The target is a DUF1491 domain-containing protein from Aquisalinus.

Target sequence: MIRIKTAIFVDAWRRRCQQGGAFATVLRRGDGDAGMVAVRVYQRGEPMRVWMETRDINGERAWRDLTRGGASEQEADRLLEREVSFDPDLWIVEVEDREGRPFLQEKLLDDGEM

Starting nanobody (VHH), numbered sequentially along the chain: QVQLVESGGGLVQAGGSLRLSCAASGATSISIEMTWFRQAPGKEREFVAAVNFVAGYETYLPSVKGRFTISRDNAKNTVYLQMSSLKPEDTAVYYCGGTFSKDGTFVLSSRYWGQGTQVTVSS

Computed backbone of the complex, before any changes:
């Protein structure tokens, strides 16, 4: 119900990545209180994945796959530039992980649930 | 387009101190994050410390927290790693890395690494 401030959420996410042996970077700061978050997942040798914050049918935080299974870095960049044009308060964060984990605790929606 | 050059490494006794420098040249882009890594012989590269300028945070490897401090001199476009209370297990090649905005939008980024500077801590 109550949403924590975005800056706090991002800090907790970064710490979770680090504890899992991944490298987390804030690429773009959005609104610290209520900004939405996009998570770029970099796994060497694999397509880029981008998870965009959204809400599920119950109104709870969820993540949709903006890249629909994966994209080149250039296509992921283009998609995110478009999202920023619609939402200038958007945070962009990136995790580099050998296993391609996004370190997100909320529901990851399938392409069909979009 | 950006070159990162580390300096300040050397041989030091256990308990001693060193300050590593990472000078960025050719940078027309805004720095997002500057990072120190290290690699000891036969081991994988290990994160040491980072400072992020867009979110305003510093992060440290737990085993160096309290002993190492990352800092920046804006006038010199240089990032430092102040190392104190050095231990033999800190012996490694230390690398500087940087993430820079490609176009000032903070959506696109480029990553660069230096060639490293050797730190040897004798017992």
């Amino acid at each position: 119900m109550i949403r924590i401030k975005t800056a706090i959420f991002v800090d907790a996410w970064r710490r979770r990545c680090q504890q899992g042996g991944a490298f987390a970077t804030v690429l773009r700061r959005g609104d610290g209180d209520a900004g939405m978050v996009a998570v770029r997942v970099y796994q060497r040798g694999e397509p880029m994945r981008v998870w965009m914050e959204t809400r599920d049918i119950n109104g709870e935080r969820a993540w949709r796959d903006l890249t629909r299974g994966g994209a080149s870095e250039q296509e992921a960049d283009r998609l995110l530039e478009r999202e920023v044009s619609f939402d200038p308060d958007l945070w962009i964060v990136e995790v580099e992980d050998r296993e391609g984990r996004p370190f997100l605790q909320e529901k990851l929606l399938d392409d069909g649930e979009m | 387009q950006v070159q990162l050059v580390e300096s300040g490494g050397g041989l030091v006794q256990a308990g001693g101190s060193l300050r590593l420098s990472c000078a960025a040249s050719g940078a027309t882009s805004i720095s997002i994050e500057m990072t120190w890594f290290r690699q000891a012989p036969g081991k994988e590269r290990e994160f040491v410390a980072a400072v992020n300028f867009v979110a305003g945070y510093e992060t440290y490897l737990p085993s160096v927290k309290g002993r190492f401090t990352i800092s920046r001199d804006n006038a010199k476009n240089t990032v430092y790693l102040q190392m104190s209370s050095l231990k033999p297990e800190d012996t490694a090649v230390y690398y500087c890395g940087g993430t820079f905005s490609k176009d000032g939008t903070f959506v696109l980024s480029s990553r660069y690494w230096g060639q490293g500077t050797q730190v040897t801590v004798s017992s």

All structures and outcomes here were computed rather than measured, with each effect inferred by comparing predicted interfaces.

## Mutant 1: positions 33 and 59

Glu33His in CDR1 and Thr59Asn in CDR2 were predicted to diminish binding sharply relative to the starting design, the first incumbent. Glu33 had rested against the target's Thr25, on a strand, and hydrogen-bonded to it, while Thr59 had bonded to the target's helical Arg14. Both replacements are polar but differ in reach and geometry, which may have broken those bonds. The mutant could not be placed reliably, so its own contacts are unknown.

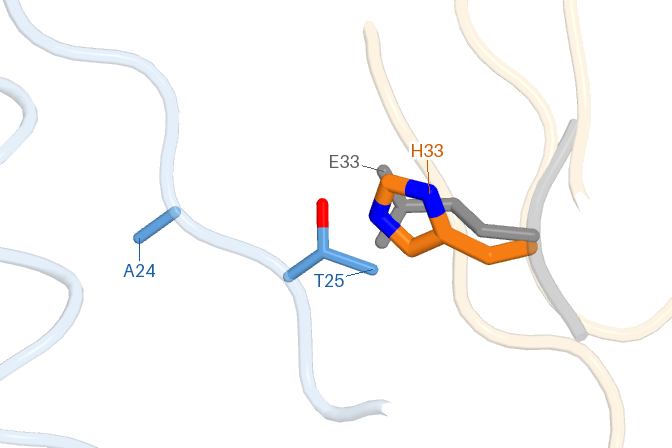
Glu33His laid onto the incumbent's pose near target Ala24 and Thr25, with the old side chain gray, the new one orange and target residues blue. Throughout, dashed lines are the polar contacts of just the one model drawn; a bond that most other predictions lack is treated as absent in the text.

## Mutant 2: positions 33 and 108

Glu33Val, with Leu108Lys in CDR3, gave a large predicted loss. Valine cannot reproduce the side-chain hydrogen bond from Glu33 to target Thr25. Leu108 had lain against target Asp77, where a lysine seems chemically reasonable. That made position 33 the likelier culprit, though no dependable pose emerged to check this.

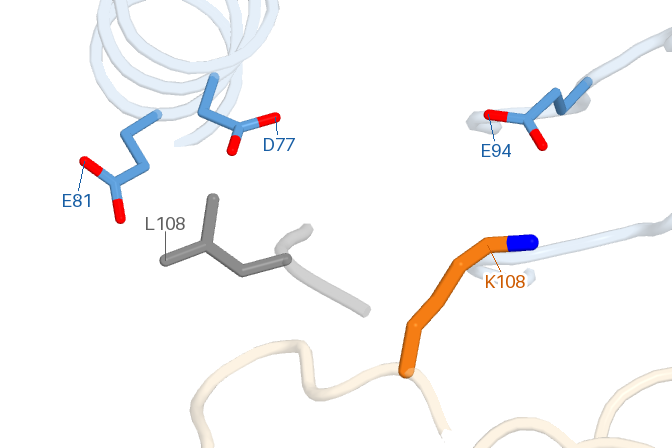
Leu108Lys laid onto the incumbent's pose, with target Asp77, Glu81 and Glu94.

## Mutant 3: positions 55 and 57

Two CDR2 mutations, Ala55Pro and Tyr57Phe, were computed to be strongly unfavorable. Both original residues had touched target Val26. Tyr57 had also leaned on target Arg14 and hydrogen-bonded to both that arginine and the Val26 backbone. Phenylalanine lacks the hydroxyl, and proline restricts the loop's shape; either could explain why the binding mode became uncertain.

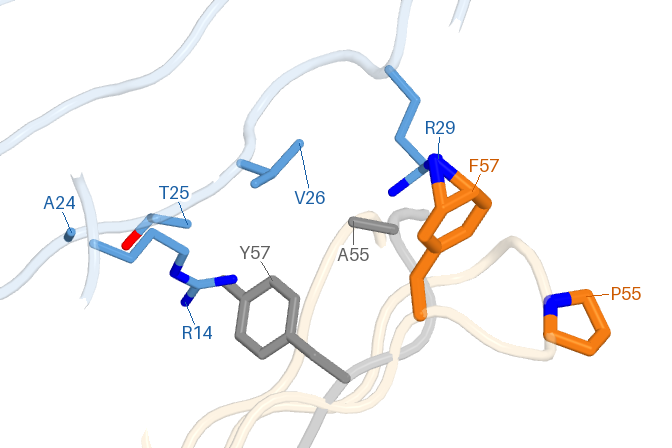
Ala55Pro and Tyr57Phe, with target Arg14, Ala24 to Val26, and Arg29.

## Mutant 4: positions 57 and 103

Tyr57Phe, now paired with Asp103Ser in CDR3, was predicted to bind far worse. The phenyl ring still met target Arg14 and Val26, but both hydrogen bonds were gone. Ser103 made no lasting contact and removed a negative charge near target Glu81, which should if anything have helped. Elsewhere, the binder's Glu33 gained a salt bridge to target Arg14, and its Arg111 approached the like-charged target Arg40. The missing hydroxyl is the most plausible cause, although it was not tested alone.

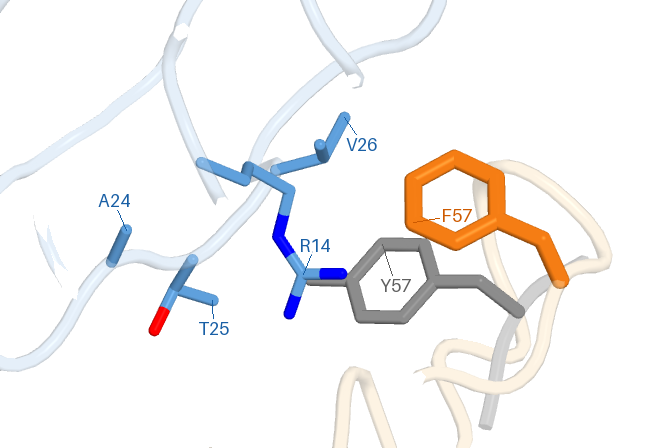
Tyr57Phe beside target Arg14, Ala24, Thr25 and Val26.

## Mutant 5: positions 32 and 109

Ile32Pro in CDR1 and Ser109Thr in CDR3 brought a steep predicted loss. Ile32 had made a hydrophobic contact with target Leu27, whereas Ser109 had only grazed Leu27 and Glu73. Proline may have shortened that hydrophobic reach or distorted CDR1, but the pose was too uncertain to tell.

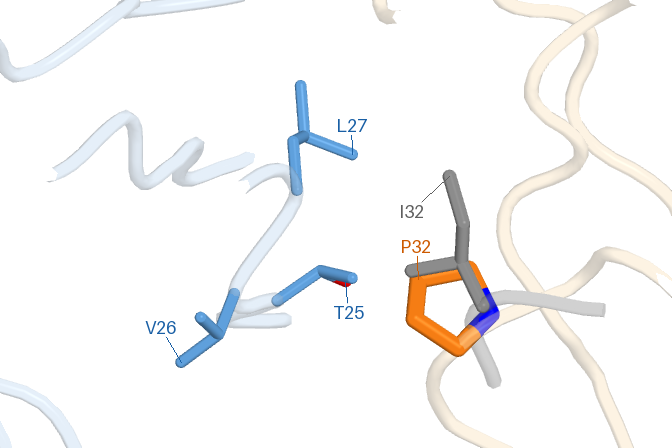
Ile32Pro next to target Thr25, Val26 and Leu27.

## Mutant 6: positions 57 and 109

Tyr57Arg with Ser109Gln was computed to be highly unfavorable, and no convincing complex resulted. Arginine would replace the hydrogen-bonding ring with a positive charge beside target Arg14, a likely source of repulsion. Glutamine added length where serine had made only marginal contact, with unknown effect.

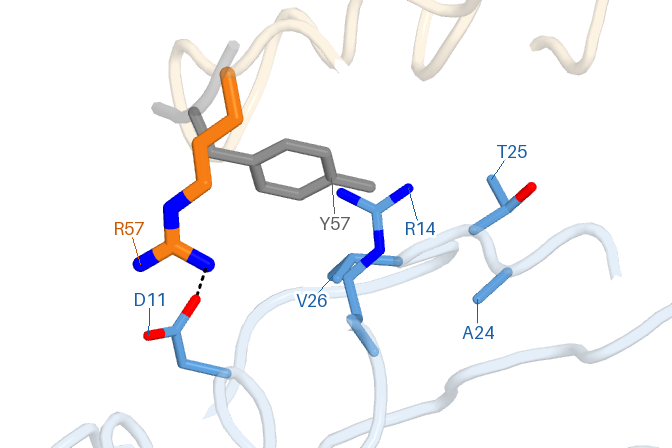
Tyr57Arg with target Asp11, Arg14 and Ala24 to Val26.

## Mutant 7: positions 107 and 108

The adjacent CDR3 mutations Val107Thr and Leu108Lys were predicted to boost binding, and this mutant became the incumbent. Val107 had sat against Leu80 and Glu81 on a target helix. Thr107 kept the Leu80 contact, reached target Ile92 and made a backbone hydrogen bond to target Arg40. Lys108 stayed against target Asp77 and added a salt bridge to Glu81.

Lysine suits this acidic surface because its carbon chain can lie along the helix while its tip pairs with a carboxylate. The two mutations share the credit, but the result strengthened the suspicion that Glu33Val had caused the loss in mutant 2.

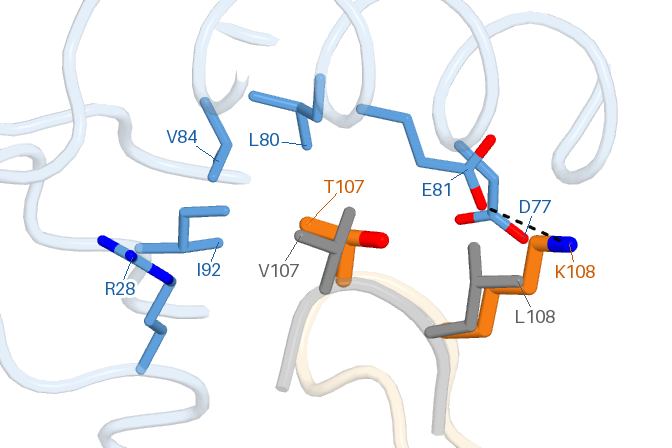
Val107Thr and Leu108Lys among target Arg28, Asp77, Leu80, Glu81, Val84 and Ile92.

## Mutant 8: positions 52 and 109

Asn52Tyr in CDR2, together with Ser109Asp, was predicted to diminish binding greatly. Asn52 had hydrogen-bonded to the backbone of target Val26, a job for which tyrosine may be too long. Aspartate put a negative charge where Ser109 had brushed target Glu73 and Glu94, as well as Leu27 and Arg40. Without a trustworthy pose, both explanations remained open.

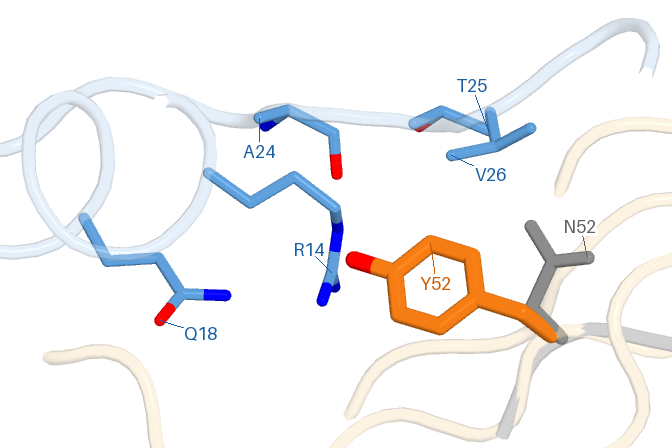
Asn52Tyr laid onto the incumbent's pose, with target Arg14, Gln18 and Ala24 to Val26.

## Mutant 9: positions 109 and 111

Ser109Tyr and Arg111Val, both in CDR3, produced a large predicted loss. Tyr109 made more contact than serine, meeting target Leu27 and hydrogen-bonding to Arg40 and Glu94. However, the incumbent's Arg111, though close to the positive target Arg40, had touched Tyr42 and formed salt bridges with Glu73, Glu94 and Glu96. Val111 merely skimmed target Phe23, and the binder's Arg45 lost contact with that ring. Losing the salt bridges probably outweighed what tyrosine added.

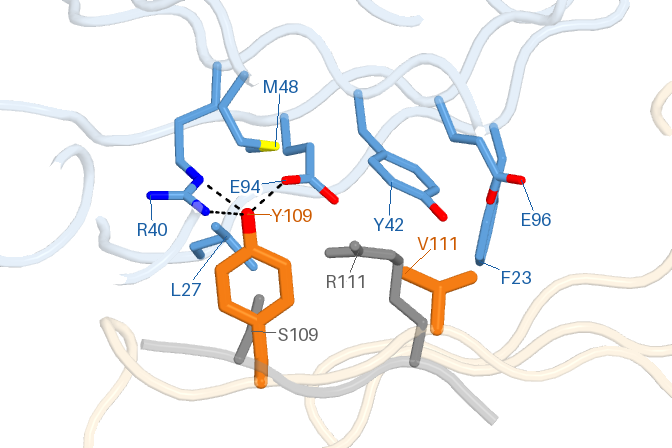
Ser109Tyr and Arg111Val, with target Phe23, Leu27, Arg40, Tyr42, Glu94 and Glu96.

## Mutant 10: positions 57 and 111

The mutant carrying Tyr57Pro and Arg111Leu was predicted to bind much worse. Pro57 retained only a faint contact with target Arg14, and the binder's Thr59 lost its bond to that residue. Leu111 lay against target Phe23 and Glu96 but could form no salt bridges. The binder's Ile32, Thr35 and Phe37 found new contacts, which apparently could not replace the polar interactions lost at two sites.

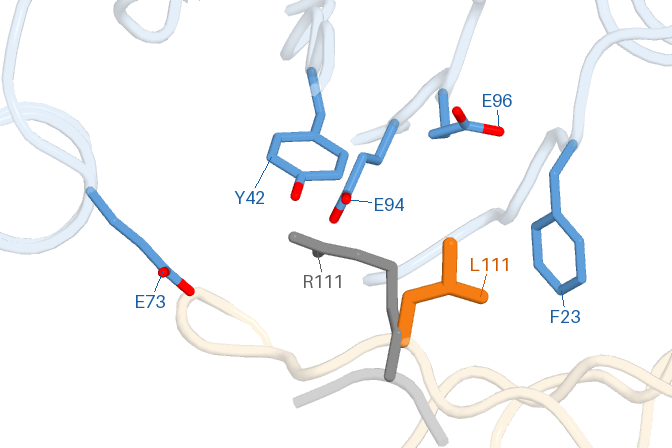
Arg111Leu with target Phe23, Tyr42, Glu73, Glu94 and Glu96.

## Mutant 11: positions 99 and 106

Thr99Tyr and Phe106Gly in CDR3 gave a predicted gain, and both entered the incumbent. Thr99 had touched target Thr25; the longer tyrosine also reached Leu27 and Glu94, hydrogen-bonding to the latter. Gly106 gave up most of the phenylalanine's contact with target Leu27 and Arg28.

Removing that bulk may have let the loop settle differently, since the binder's Thr105 gained a backbone hydrogen bond to target Arg28. The binder's Val54 also met target Arg29, and framework Phe47 moved from target Gln18 to Phe23. Tyr57 lost its bond to target Arg14 but kept the one to the Val26 backbone, suggesting that the latter matters more.

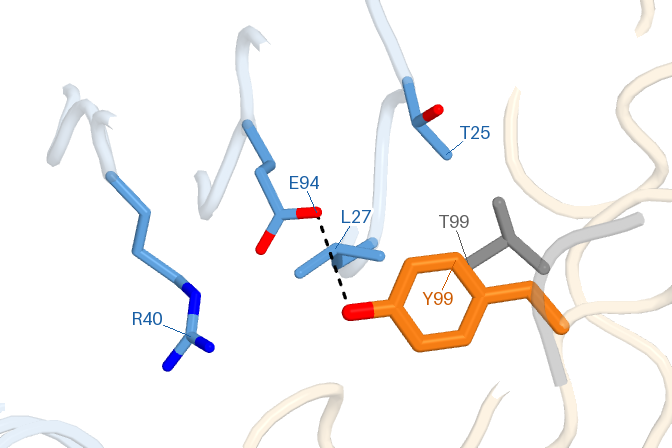
Thr99Tyr beside target Thr25, Leu27, Arg40 and Glu94.

## Mutant 12: positions 109 and 110

Ser109Phe and Ser110Arg in CDR3 left predicted binding essentially unchanged and were not kept. Ser109 had just brushed target Glu73, whereas Phe109 rested on Leu27 and Arg40. Neither residue at position 110 made a persistent contact. The binder's Arg111 gained a salt bridge to target Glu73 but came near Arg40, and contacts along the target helix were reshuffled. These effects may have canceled, and position 109 evidently had room for a ring.

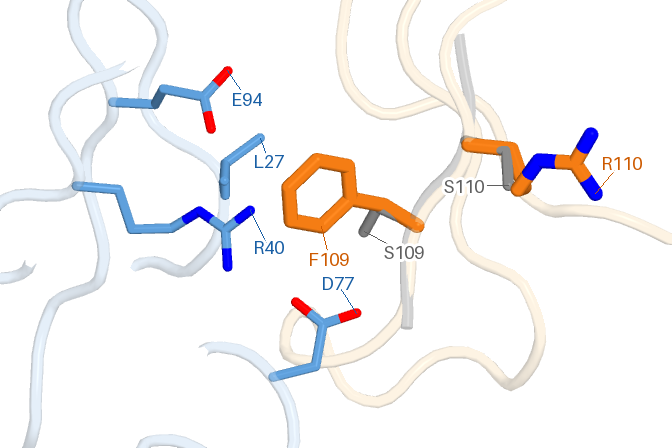
Ser109Phe and Ser110Arg, with target Leu27, Arg40, Asp77 and Glu94.

## Mutant 13: positions 57 and 106

Tyr57Arg with Gly106Pro was computed to be very unfavorable, leaving no well-defined pose. Arginine again removed the tyrosine that bonded to the target's Val26 backbone and brought a like charge toward target Arg14. Proline would also stiffen CDR3 where glycine had passed lightly over target Leu27, Arg28 and Ile92.

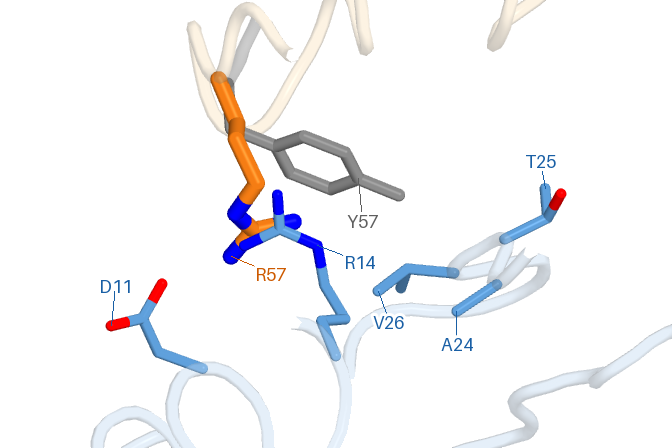
Tyr57Arg laid onto the incumbent's pose, with target Asp11, Arg14 and Ala24 to Val26.

## Mutant 14: positions 33 and 107

A large predicted loss followed Glu33Met and Thr107Phe. Met33 touched target Phe23 and Thr25 but lacked glutamate's hydrogen bond. Phe107 extended threonine's contacts with target Leu80 and Glu81 to Val84 and Ile92, and made a backbone bond to Arg40. Meanwhile, the binder's Tyr99 and Thr105 lost their bonds to target Glu94 and Arg28. The broader hydrophobic contact did not compensate, perhaps because the added bulk displaced CDR3.

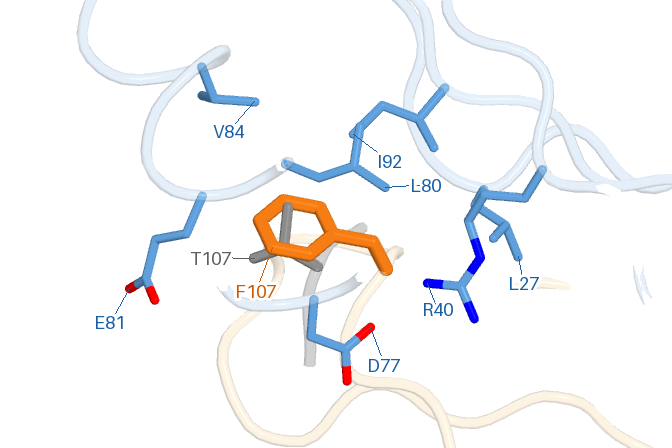
Thr107Phe among target Leu27, Arg40, Asp77, Leu80, Glu81, Val84 and Ile92.

## Mutant 15: positions 33 and 106

Glu33Tyr and Gly106Ala were predicted to diminish binding severely. Tyr33 spread over target Phe23, Thr25 and Leu27 without hydrogen-bonding to Thr25, although the binder's Asn52 and Tyr57 now did so. Ala106 met target Leu27 and Arg28 more fully than glycine had, yet the bonds from the binder's Tyr99 and Thr105 disappeared again. Every replacement of Glu33 had now accompanied a large loss, which points to a need for its carboxylate, though each came with a second mutation.

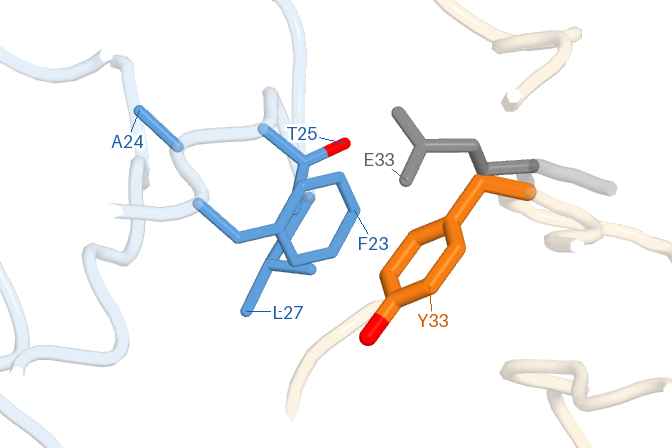
Glu33Tyr with target Phe23, Ala24, Thr25 and Leu27.

## Mutant 16: positions 56 and 99

Gly56Asp in CDR2 and Tyr99Ile were computed to be favorable and were carried forward. Neither glycine nor aspartate at position 56 held a steady contact. Ile99 kept only target Thr25, giving up tyrosine's contacts with Leu27 and Glu94, including the hydrogen bond. The binder's Thr107 gained contacts with target Val84 and Ile92.

The contacts do not fully explain this gain. The smaller residue may have let CDR3 seat better, or aspartate may complement the target's arginines from a distance. Either way, the bond from position 99 to target Glu94 appeared dispensable.

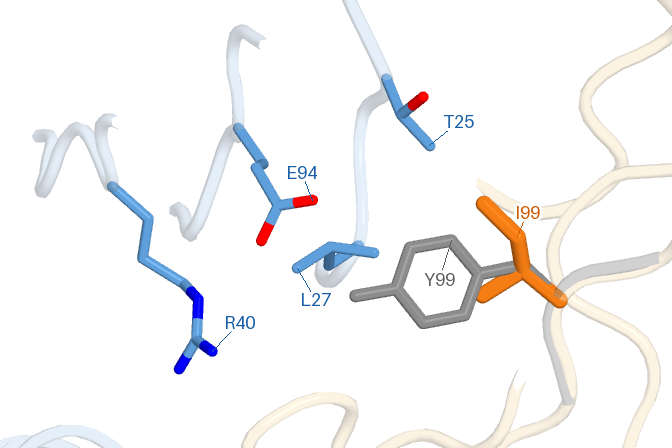
Tyr99Ile beside target Thr25, Leu27, Arg40 and Glu94.

## Mutant 17: positions 99 and 111

With Ile99Val and Arg111Glu, the nanobody was predicted to bind worse. The shorter Val99 left target Thr25 and only grazed Leu27. Glu111 lost arginine's salt bridge to target Glu94 and found no stable partner, as might be expected of an acid near an acidic patch. Either change could account for the loss.

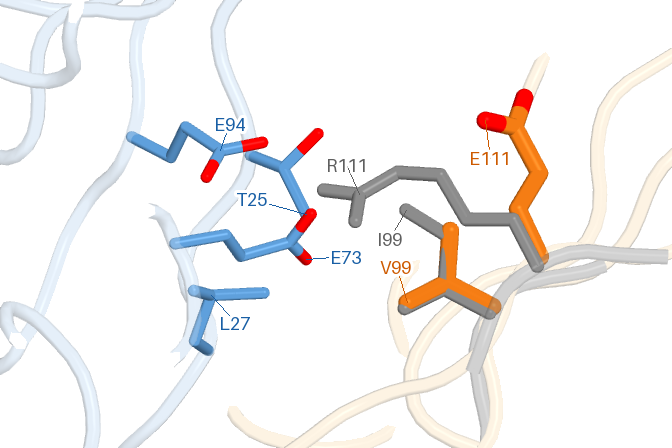
Ile99Val and Arg111Glu, with target Thr25, Leu27, Glu73 and Glu94.

## Mutant 18: positions 57 and 106

Tyr57Ile with Gly106Ala led to a heavy predicted loss, and the placement of the nanobody was unreliable. Isoleucine offers neither a flat ring for target Arg14 nor a hydroxyl for the Val26 backbone. Alanine may also have constrained CDR3 near target Arg28, but the loss matched that of every other mutant lacking Tyr57.

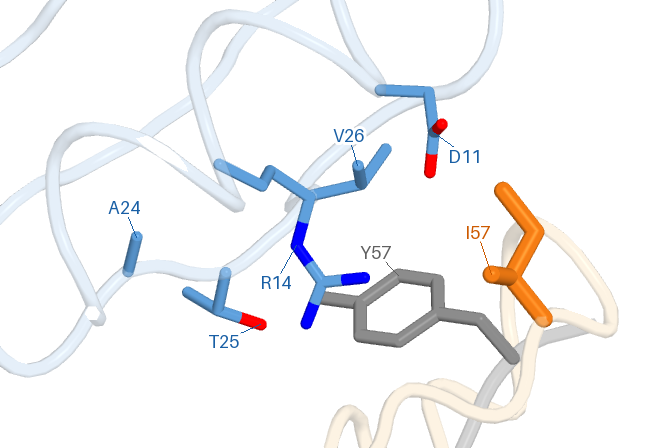
Tyr57Ile with target Asp11, Arg14 and Ala24 to Val26.

## Mutant 19: positions 55 and 105

Ala55Tyr and Thr105Asn were predicted to bind far worse. Tyr55 kept alanine's contact with target Val26, reached Arg28 and Arg29, and hydrogen-bonded to the Arg29 backbone. The binder's Val54 lost both arginines, however, so the ring seems to have displaced its neighbor. Asn105 lost the backbone bond to target Arg28 and only skimmed Arg28 and Val84. Framework Phe47 also moved from target Phe23 to Gln18, hinting that the whole nanobody had shifted.

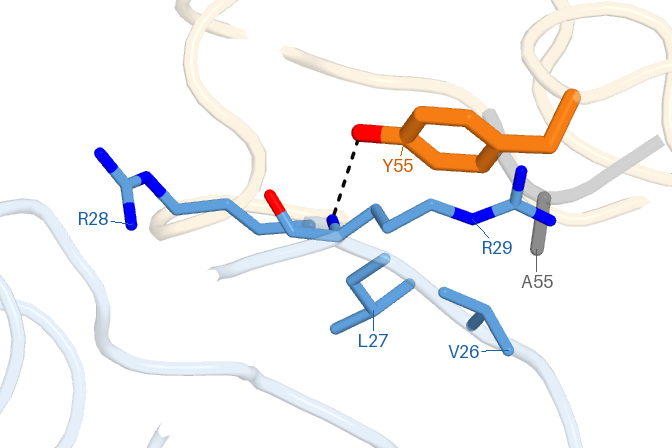
Ala55Tyr beside target Val26, Leu27, Arg28 and Arg29.

## The resulting design

Mutant 16 was the best overall, with a confidently modelled interface and far better predicted binding than the starting design. It carried Gly56Asp, Thr99Ile, Phe106Gly, Val107Thr and Leu108Lys.

Final sequence: QVQLVESGGGLVQAGGSLRLSCAASGATSISIEMTWFRQAPGKEREFVAAVNFVADYETYLPSVKGRFTISRDNAKNTVYLQMSSLKPEDTAVYYCGGIFSKDGTGTKSSRYWGQGTQVTVSS

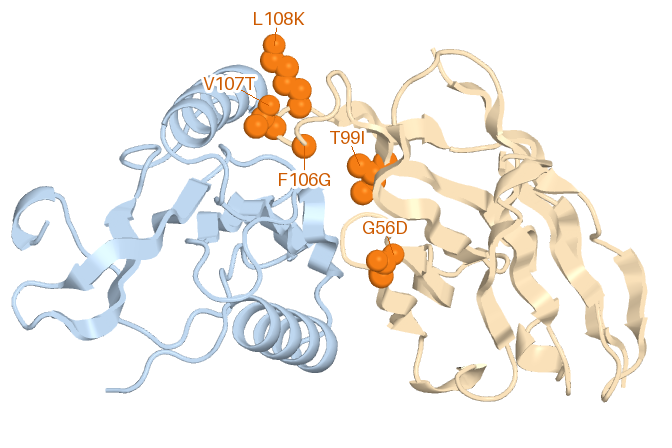
The whole final complex, with the target pale blue, the binder pale orange and side chains that differ from the start as orange spheres.

## What the predictions favor

Along the target strand from Phe23 to Arg28, the predictions favor well-placed hydrogen bonds: the binder's Glu33 to Thr25, Asn52 and Tyr57 to the Val26 backbone, and the Thr105 backbone to Arg28. Hydrophobic residues surround these, with Phe47 on target Phe23, Ile99 on Thr25, Ala55 on Val26, Ile32 on Leu27 and Val54 on Arg28 and Arg29. Target Arg14 takes the Tyr57 ring and a hydrogen bond from Thr59.

Elsewhere, they favor complementary charges: the binder's Lys108 by target Asp77 and Glu81, Arg111 at target Glu94, and framework Glu44 at target Arg98. A compact Thr107 fits against target Leu80, Val84 and Ile92, next to a flexible Gly106.

The predictions argue against replacing the binder's Glu33 or Tyr57, removing the positive charge at 111, putting proline into the contacting loops, or trading hydrogen bonds for bulk. Because mutations always came in pairs, the preferences seen repeatedly, at positions 33, 57 and 111, are the best supported.